Tuning a nanobody against a RelE/StbE family toxin

A phenylalanine on a strand of the target offered a binder two things at once: an aromatic ring to pack against and a backbone available for hydrogen bonding. The target was a type II toxin-antitoxin system mRNA interferase toxin of the RelE/StbE family, from Hyphomicrobiales, and the binder was a 122-residue nanobody. All structures and binding effects described here were predicted by computation, and none was measured.

Target sequence: MPTRTRTAVYPCATSGKSSALNISFTADALADLENIHGFISEHDRQSAQNTIARILQSIAMLEQFPLIGRPGRVRSTRELTIPGLPYFAVYRIASETEVDVIGVLHTRMIYPRQDH

Starting nanobody: QVQLQESGGGLVQAGGSLRLSCAASGNILFIIKMGWYRQAPGKERELVAGITGNGNTNYADSVKGRFTISRDNAKNTVYLQMNSLKPEDTAVYYCAVLLITSDGNGRIEYYWGQGTQVTVSS

Here is the predicted structure of the unmutated complex.
């Protein structure tokens, strides 16, 4: 596949910071990621790092393919199953250029969240 | 604020070797992937090699078998071992890191180093 070695156009580079991908995480979604990392790290830090990396790589695809997830259980959300892992991401399409990740949950957890 | 510090470039004869390093520091929550790009005069920047946080690698066809990317996750550092260098490898090499910062903005962003010159003489 000769065109695959030609990389996709990347944002214009300057030292430090370049163009952002339009994917944002709510505080709850960041806490979910930190909790997943912490839980797995109690037994295997390498596995925790690998799991987080795979989750984030899948979520990063939403920049190009925001509709790849299924319509979610909560109105106006979508759910992206993380391939090969027992996790899914809950997100919403906030605008033509903005995706908000609002949660990252284990498939066996109760969802929607019930702590009121 | 995230800082990328590149090092290891220089002048080398064809057939020689160099090892590039790039250390990421600052308000980093998670690193998604790290990589090396290069830009020769008058050419577009191209991916040379990438490595994900879980260690999966990919390479440009022009460098496969000659270059090796690796990482040290404890130091947030990526390396590029460049062997069997050719004059066409002459370029400015840029470290790039895709990450989420710990300052609470929650965005996935690319950060780029200032670049390090690699010159391969015939």
């Amino acid at each position: 596949m000769p065109t695959r070695t030609r990389t996709a156009v990347y944002p214009c580079a300057t030292s430090g910071k370049s163009s952002a991908l339009n994917i944002s995480f709510t505080a709850d979604a960041l806490a979910d990621l930190e909790n997943i990392h912490g839980f797995i790290s109690e037994h295997d830090r390498q596995s925790a790092q690998n799991t987080i990396a795979r989750i984030l790589q899948s979520i990063a695809m939403l920049e190009q393919f925001p509709l790849i997830g299924r319509p979610g259980r909560v109105r106006s959300t979508r759910e992206l199953t993380i391939p090969g892992l027992p996790y899914f991401a809950v997100y919403r399409i906030a605008s033509e250029t903005e995706v908000d990740v609002i949660g990252v949950l284990h498939t066996r957890m109760i969802y929607p969240r019930q702590d009121h | 604020q995230v800082q990328l510090q590149e090092s290891g470039g220089g002048l080398v004869q064809a057939g020689g070797s160099l090892r590039l390093s790039c250390a990421a520091s600052g308000n980093i929550l998670f690193i998604i992937k790290m990589g090396w790009y290069r830009q020769a005069p008058g050419k577009e920047r191209e991916l040379v090699a990438g490595i994900t946080g879980n260690g999966n690698t990919n390479y440009a066809d022009s460098v496969k078998g000659r270059f090796t990317i690796s990482r040290d996750n404890a130091k947030n550092t990526v390396y590029l071992q460049m062997n069997s260098l050719k004059p066409e490898d002459t370029a400015v090499y840029y470290c790039a890191v895709l990450l989420i910062t710990s300052d609470g903005n929650g965005r996935i962003e690319y950060y780029w180093g200032q670049g390090t010159q690699v010159t391969v003489s015939s």

Residues were numbered sequentially along each chain, without an antibody scheme. In the starting model, the nanobody's third binding loop, CDR3, lay along the target strand, with Gly106 and Ile108 forming backbone hydrogen bonds to target Phe25 and Ile23, respectively. CDR1 and CDR2 met the target's helices. Each trial was compared with the reference, meaning the best design up to that point.

The first trial changed glycine 106 to valine and was strongly disfavored by the calculation. Glycine had joined the CDR3 backbone to that of target Phe25, whereas the variant could not be placed reliably on the target. Valine branches next to the backbone and may have prevented the loop from taking the shape needed for that bond.

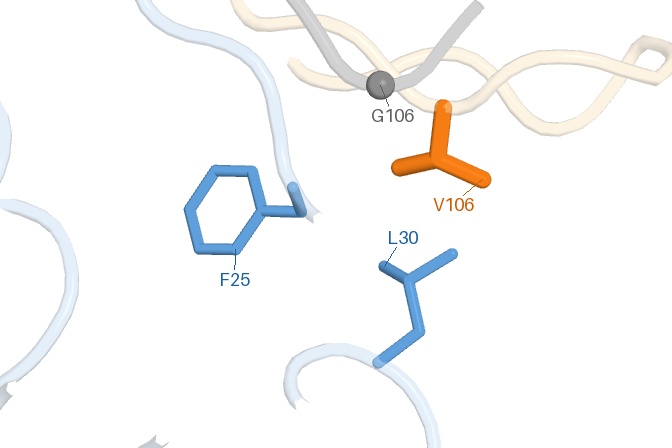
Binder glycine 106 (gray) to valine (orange) is shown with target Phe25 and Leu30 (blue). Dashes in these pictures mark polar contacts in a single prediction; a bond that most other predictions lack is treated as absent in the text.

Changing leucine 29 to serine was predicted to be tolerated, with no clear gain, and the reference was retained. This CDR1 leucine had only grazed target Leu30 and Glu34. Serine still brushed Leu30 in a shifted pose, suggesting that a large nonpolar side chain contributed little here.

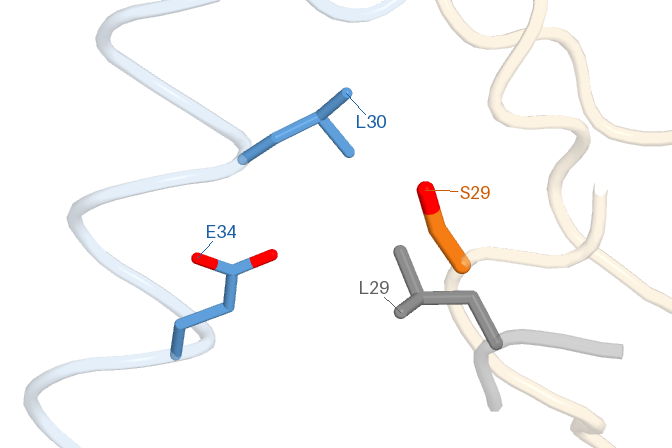
Binder leucine 29 to serine is shown with target Leu30 and Glu34.

Threonine 52 to valine, in CDR2, gave a predicted loss. Threonine had rested against target Gln57, and with valine no dependable binding mode emerged. The two side chains are nearly alike in shape, so the hydroxyl group probably suited these polar surroundings better than a methyl group.

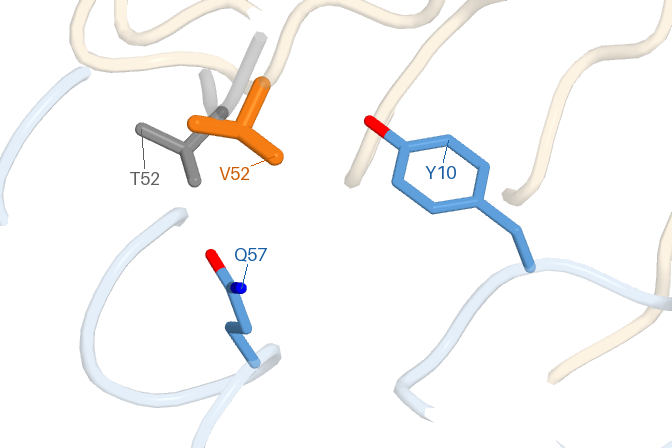
Binder threonine 52 to valine appears with target Tyr10 and Gln57.

Glycine 106 to threonine was expected to hurt. The backbone bond to target Phe25 gave way to an uncertain pose. The penalty was smaller than with valine, but threonine shares its branching and may likewise have strained the loop.

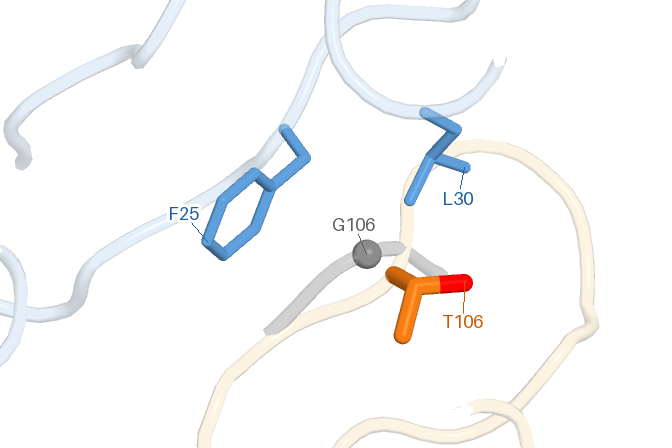
Binder glycine 106 to threonine appears with target Phe25 and Leu30.

The next trial, arginine 107 to methionine, was disfavored by the calculation. The CDR3 arginine had only skimmed the target from Leu21 to Ser24, yet the methionine variant had no well-defined placement. Such light contacts did not explain the loss.

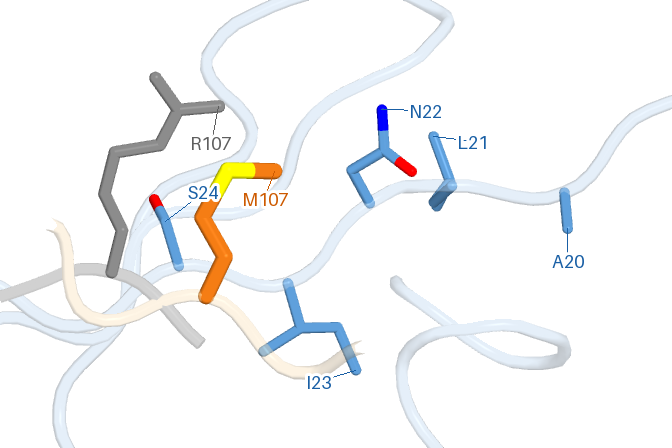
Binder arginine 107 to methionine is drawn with the target segment from Ala20 to Ser24.

Isoleucine 32 to threonine was predicted to be damaging. In CDR1, isoleucine had packed against Leu56 and Gln57 on a target helix, and the variant's position on the target was unresolved. A smaller, more polar side chain would plausibly cover that leucine less well.

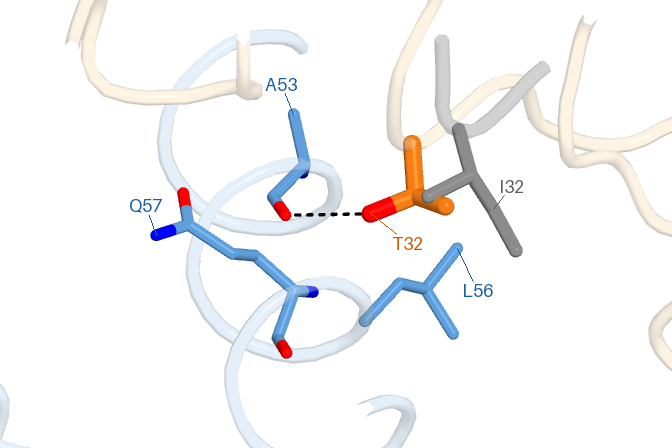
Binder isoleucine 32 to threonine is drawn with target Ala53, Leu56 and Gln57.

For tyrosine 111 to phenylalanine, the prediction was essentially neutral, and the change was not kept. Neither ring made lasting contact with the target from this CDR3 position, consistent with a dispensable hydroxyl. Elsewhere, binder Phe30 gained packing against target His37, without evident benefit.

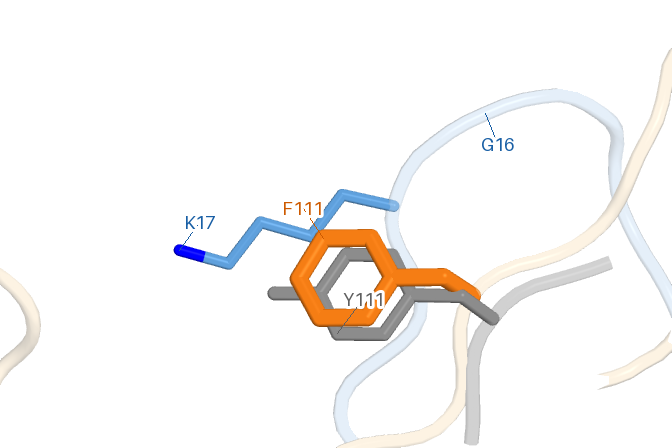
Binder tyrosine 111 to phenylalanine is shown with target Gly16 and Lys17.

Glycine 53 to serine and glycine 106 to aspartate, made together, gave a large predicted loss. Gly53 in CDR2 had lightly touched target Asn50, Ala53 and Gln57, while Gly106 had bonded to target Phe25. The variant could not be positioned with confidence. Either new side chain might have crowded its site, but their effects could not be separated.

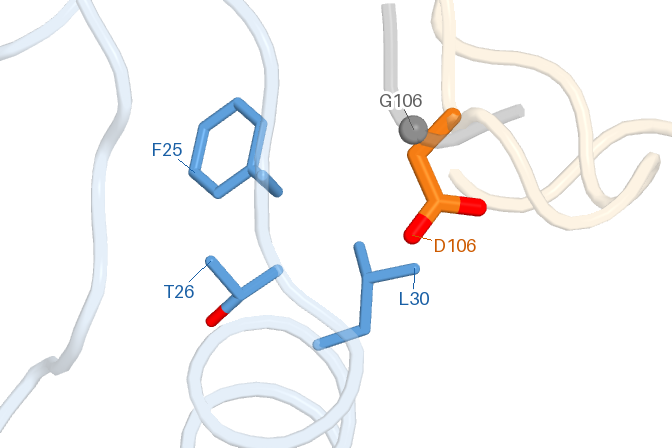
Binder glycine 106 to aspartate is shown with target Phe25, Thr26 and Leu30, the variant overlaid on the reference pose.

On its own, glycine 53 to histidine was predicted to be severely damaging. Glycine's glancing approach to target Asn50, Ala53 and Gln57 was replaced by no reliable arrangement. The loop probably ran too close to the helix to accommodate a ring, since sparse contact at a glycine need not mean spare room.

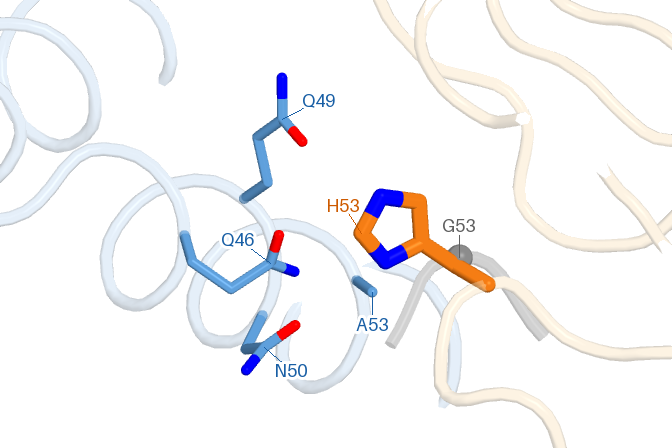
Binder glycine 53 to histidine appears with target Gln46, Gln49, Asn50 and Ala53.

The calculation strongly disfavored isoleucine 32 to tyrosine. Where isoleucine had fitted against target Leu56 and Gln57, tyrosine yielded no convincing complex. Taken with the threonine result, this suggested a need for a nonpolar side chain of moderate size.

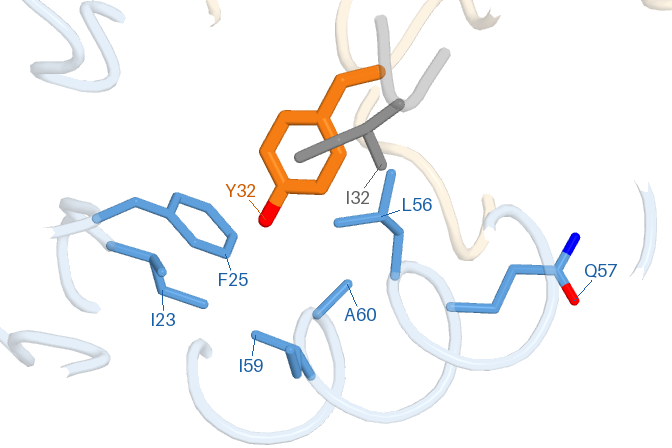
Binder isoleucine 32 to tyrosine appears with target residues including Phe25, Leu56, Gln57 and Ala60.

Combining phenylalanine 30 to asparagine with threonine 52 to isoleucine was expected to hurt greatly. The CDR1 ring had covered target Leu33, Ile52 and Leu56, and the threonine had met target Gln57, but the variant's pose was uncertain. Lost hydrophobic packing, the lost hydroxyl or both could have been responsible.

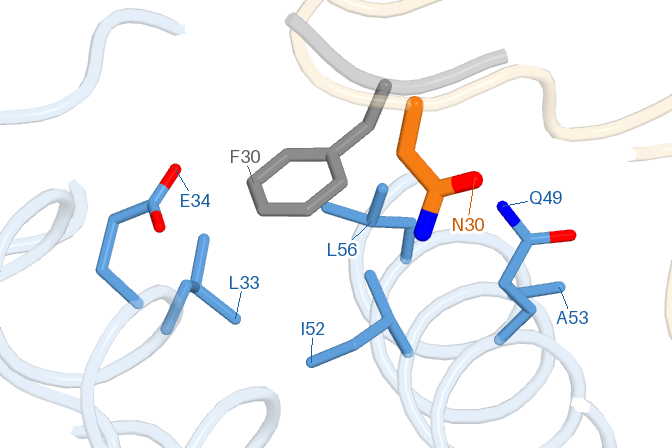
Binder phenylalanine 30 to asparagine is drawn with target residues including Leu33, Ile52 and Leu56.

Phenylalanine 30 to tyrosine, paired with tyrosine 110 to arginine, was favored by the calculation, and this variant replaced the starting design as the reference. Tyr30 preserved the aromatic packing against target Leu33, Ile52 and Leu56. In CDR3, position 110 exchanged packing against target Tyr10 for light contact with Thr3, Arg4, Thr5 and Glu63. The pose also moved, and neither change could be credited alone.

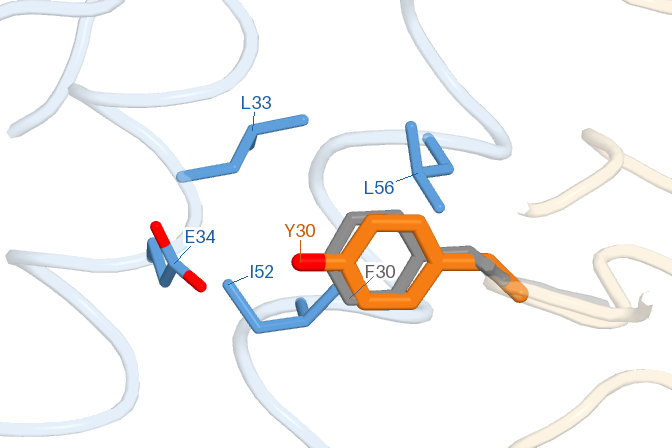
Binder phenylalanine 30 to tyrosine is drawn with target Leu33, Glu34, Ile52 and Leu56.

Isoleucine 100 to valine was predicted to be advantageous and was carried forward. In the reference, this CDR3 isoleucine packed against target Phe25 but no longer against Leu56, as it had at the start. Valine reached both in an adjusted pose. Being shorter by one carbon, it may have let the loop settle more snugly between strand and helix.

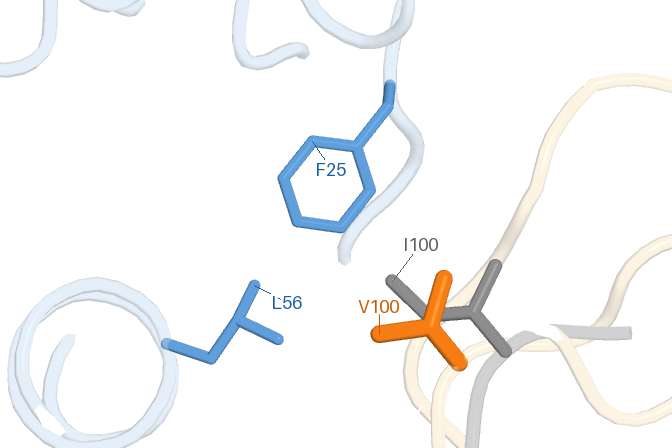
Binder isoleucine 100 to valine is shown with target Phe25 and Leu56.

With arginine 110 to glutamate came a large predicted loss. Arginine had no persistent target contact in the current reference, while glutamate grazed target Arg4, Thr5 and Arg6 as the binder shifted. An acidic group near arginines would ordinarily seem attractive, so these contacts did not account for the result.

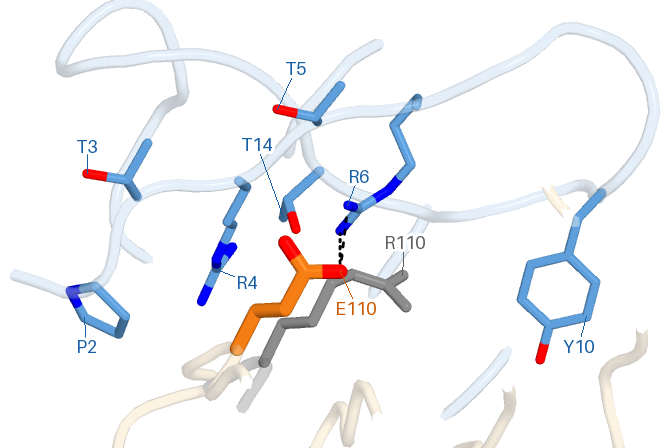
Binder arginine 110 to glutamate is shown with target residues including Arg4, Thr5, Arg6 and Tyr10.

Asparagine 54 to aspartate was expected to help, and it entered the reference. Although the pose shifted, this CDR2 position kept its packing against target Asn50 and Arg54 and its hydrogen bond to Gln57. Aspartate has almost the shape of asparagine, so the likely benefit was a negative charge placed beside the target's Arg54.

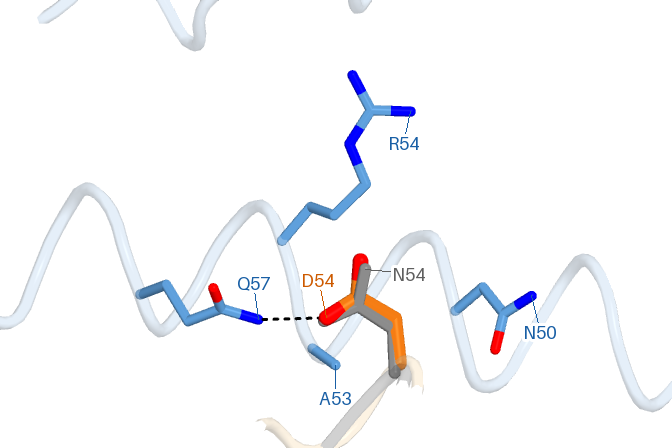
Binder asparagine 54 to aspartate appears with target Asn50, Ala53, Arg54 and Gln57.

Arginine 110 to serine was predicted to be tolerated without advantage, leaving the reference as it was. Arginine had now been brushing target Thr5 and Arg6, and serine touched only Arg6, faintly and in a shifted pose. A positive charge therefore seemed unnecessary here.

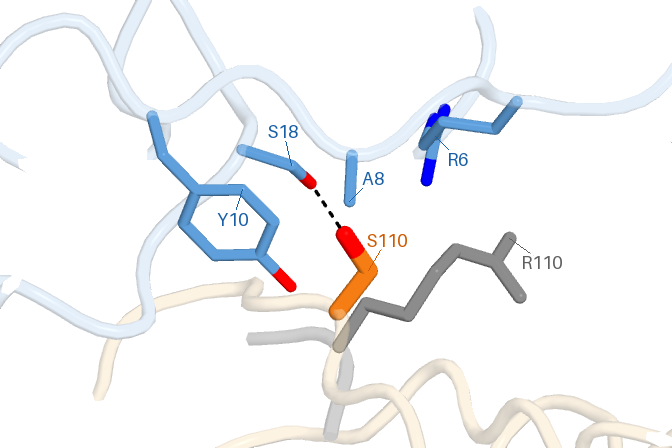
Binder arginine 110 to serine appears with target Arg6, Ala8, Tyr10 and Ser18.

The best design overall carried phenylalanine 30 to tyrosine, asparagine 54 to aspartate, isoleucine 100 to valine and tyrosine 110 to arginine. The calculation strongly favored it over the start, and its interface was predicted with confidence.

Final nanobody: QVQLQESGGGLVQAGGSLRLSCAASGNILYIIKMGWYRQAPGKERELVAGITGDGNTNYADSVKGRFTISRDNAKNTVYLQMNSLKPEDTAVYYCAVLLVTSDGNGRIERYWGQGTQVTVSS

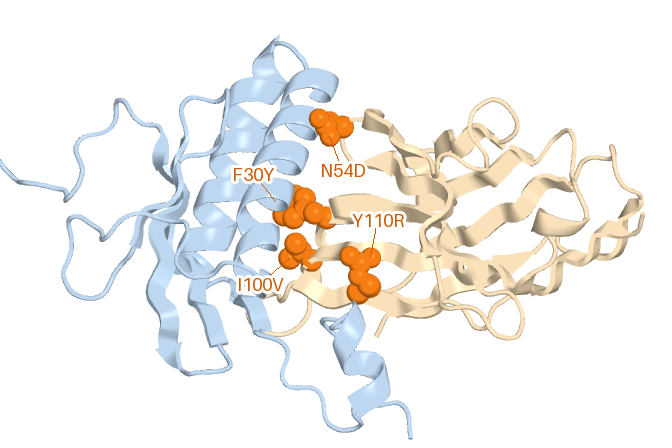
The whole final complex shows the target in pale blue and the binder in pale orange, with side chains that differ from the start as orange spheres.

Along the target strand, the predictions favored backbone pairing from binder Gly106 and Ile108 to Phe25 and Ile23. Nonpolar packing surrounded those bonds, with a compact valine at binder position 100 against target Phe25 and Leu56, and Ile108 against target Ile23, Phe25 and Ala60. Framework Trp112 met target Tyr10, although neither it nor Ile108 was varied. On the helices, the predictions favored an aromatic ring at binder position 30 over target Leu33, Ile52 and Leu56, a medium-sized aliphatic residue at 32, threonine at 52 beside target Gln57, and aspartate at 54 beside target Arg54.

The predictions argued against replacing binder Gly53 or Gly106, putting a small polar or bulky aromatic residue at 32, removing the hydroxyl at 52, or placing methionine at 107 or glutamate at 110. At the main contacts, they favored modest adjustments of size or charge that preserved the existing packing and hydrogen bonds.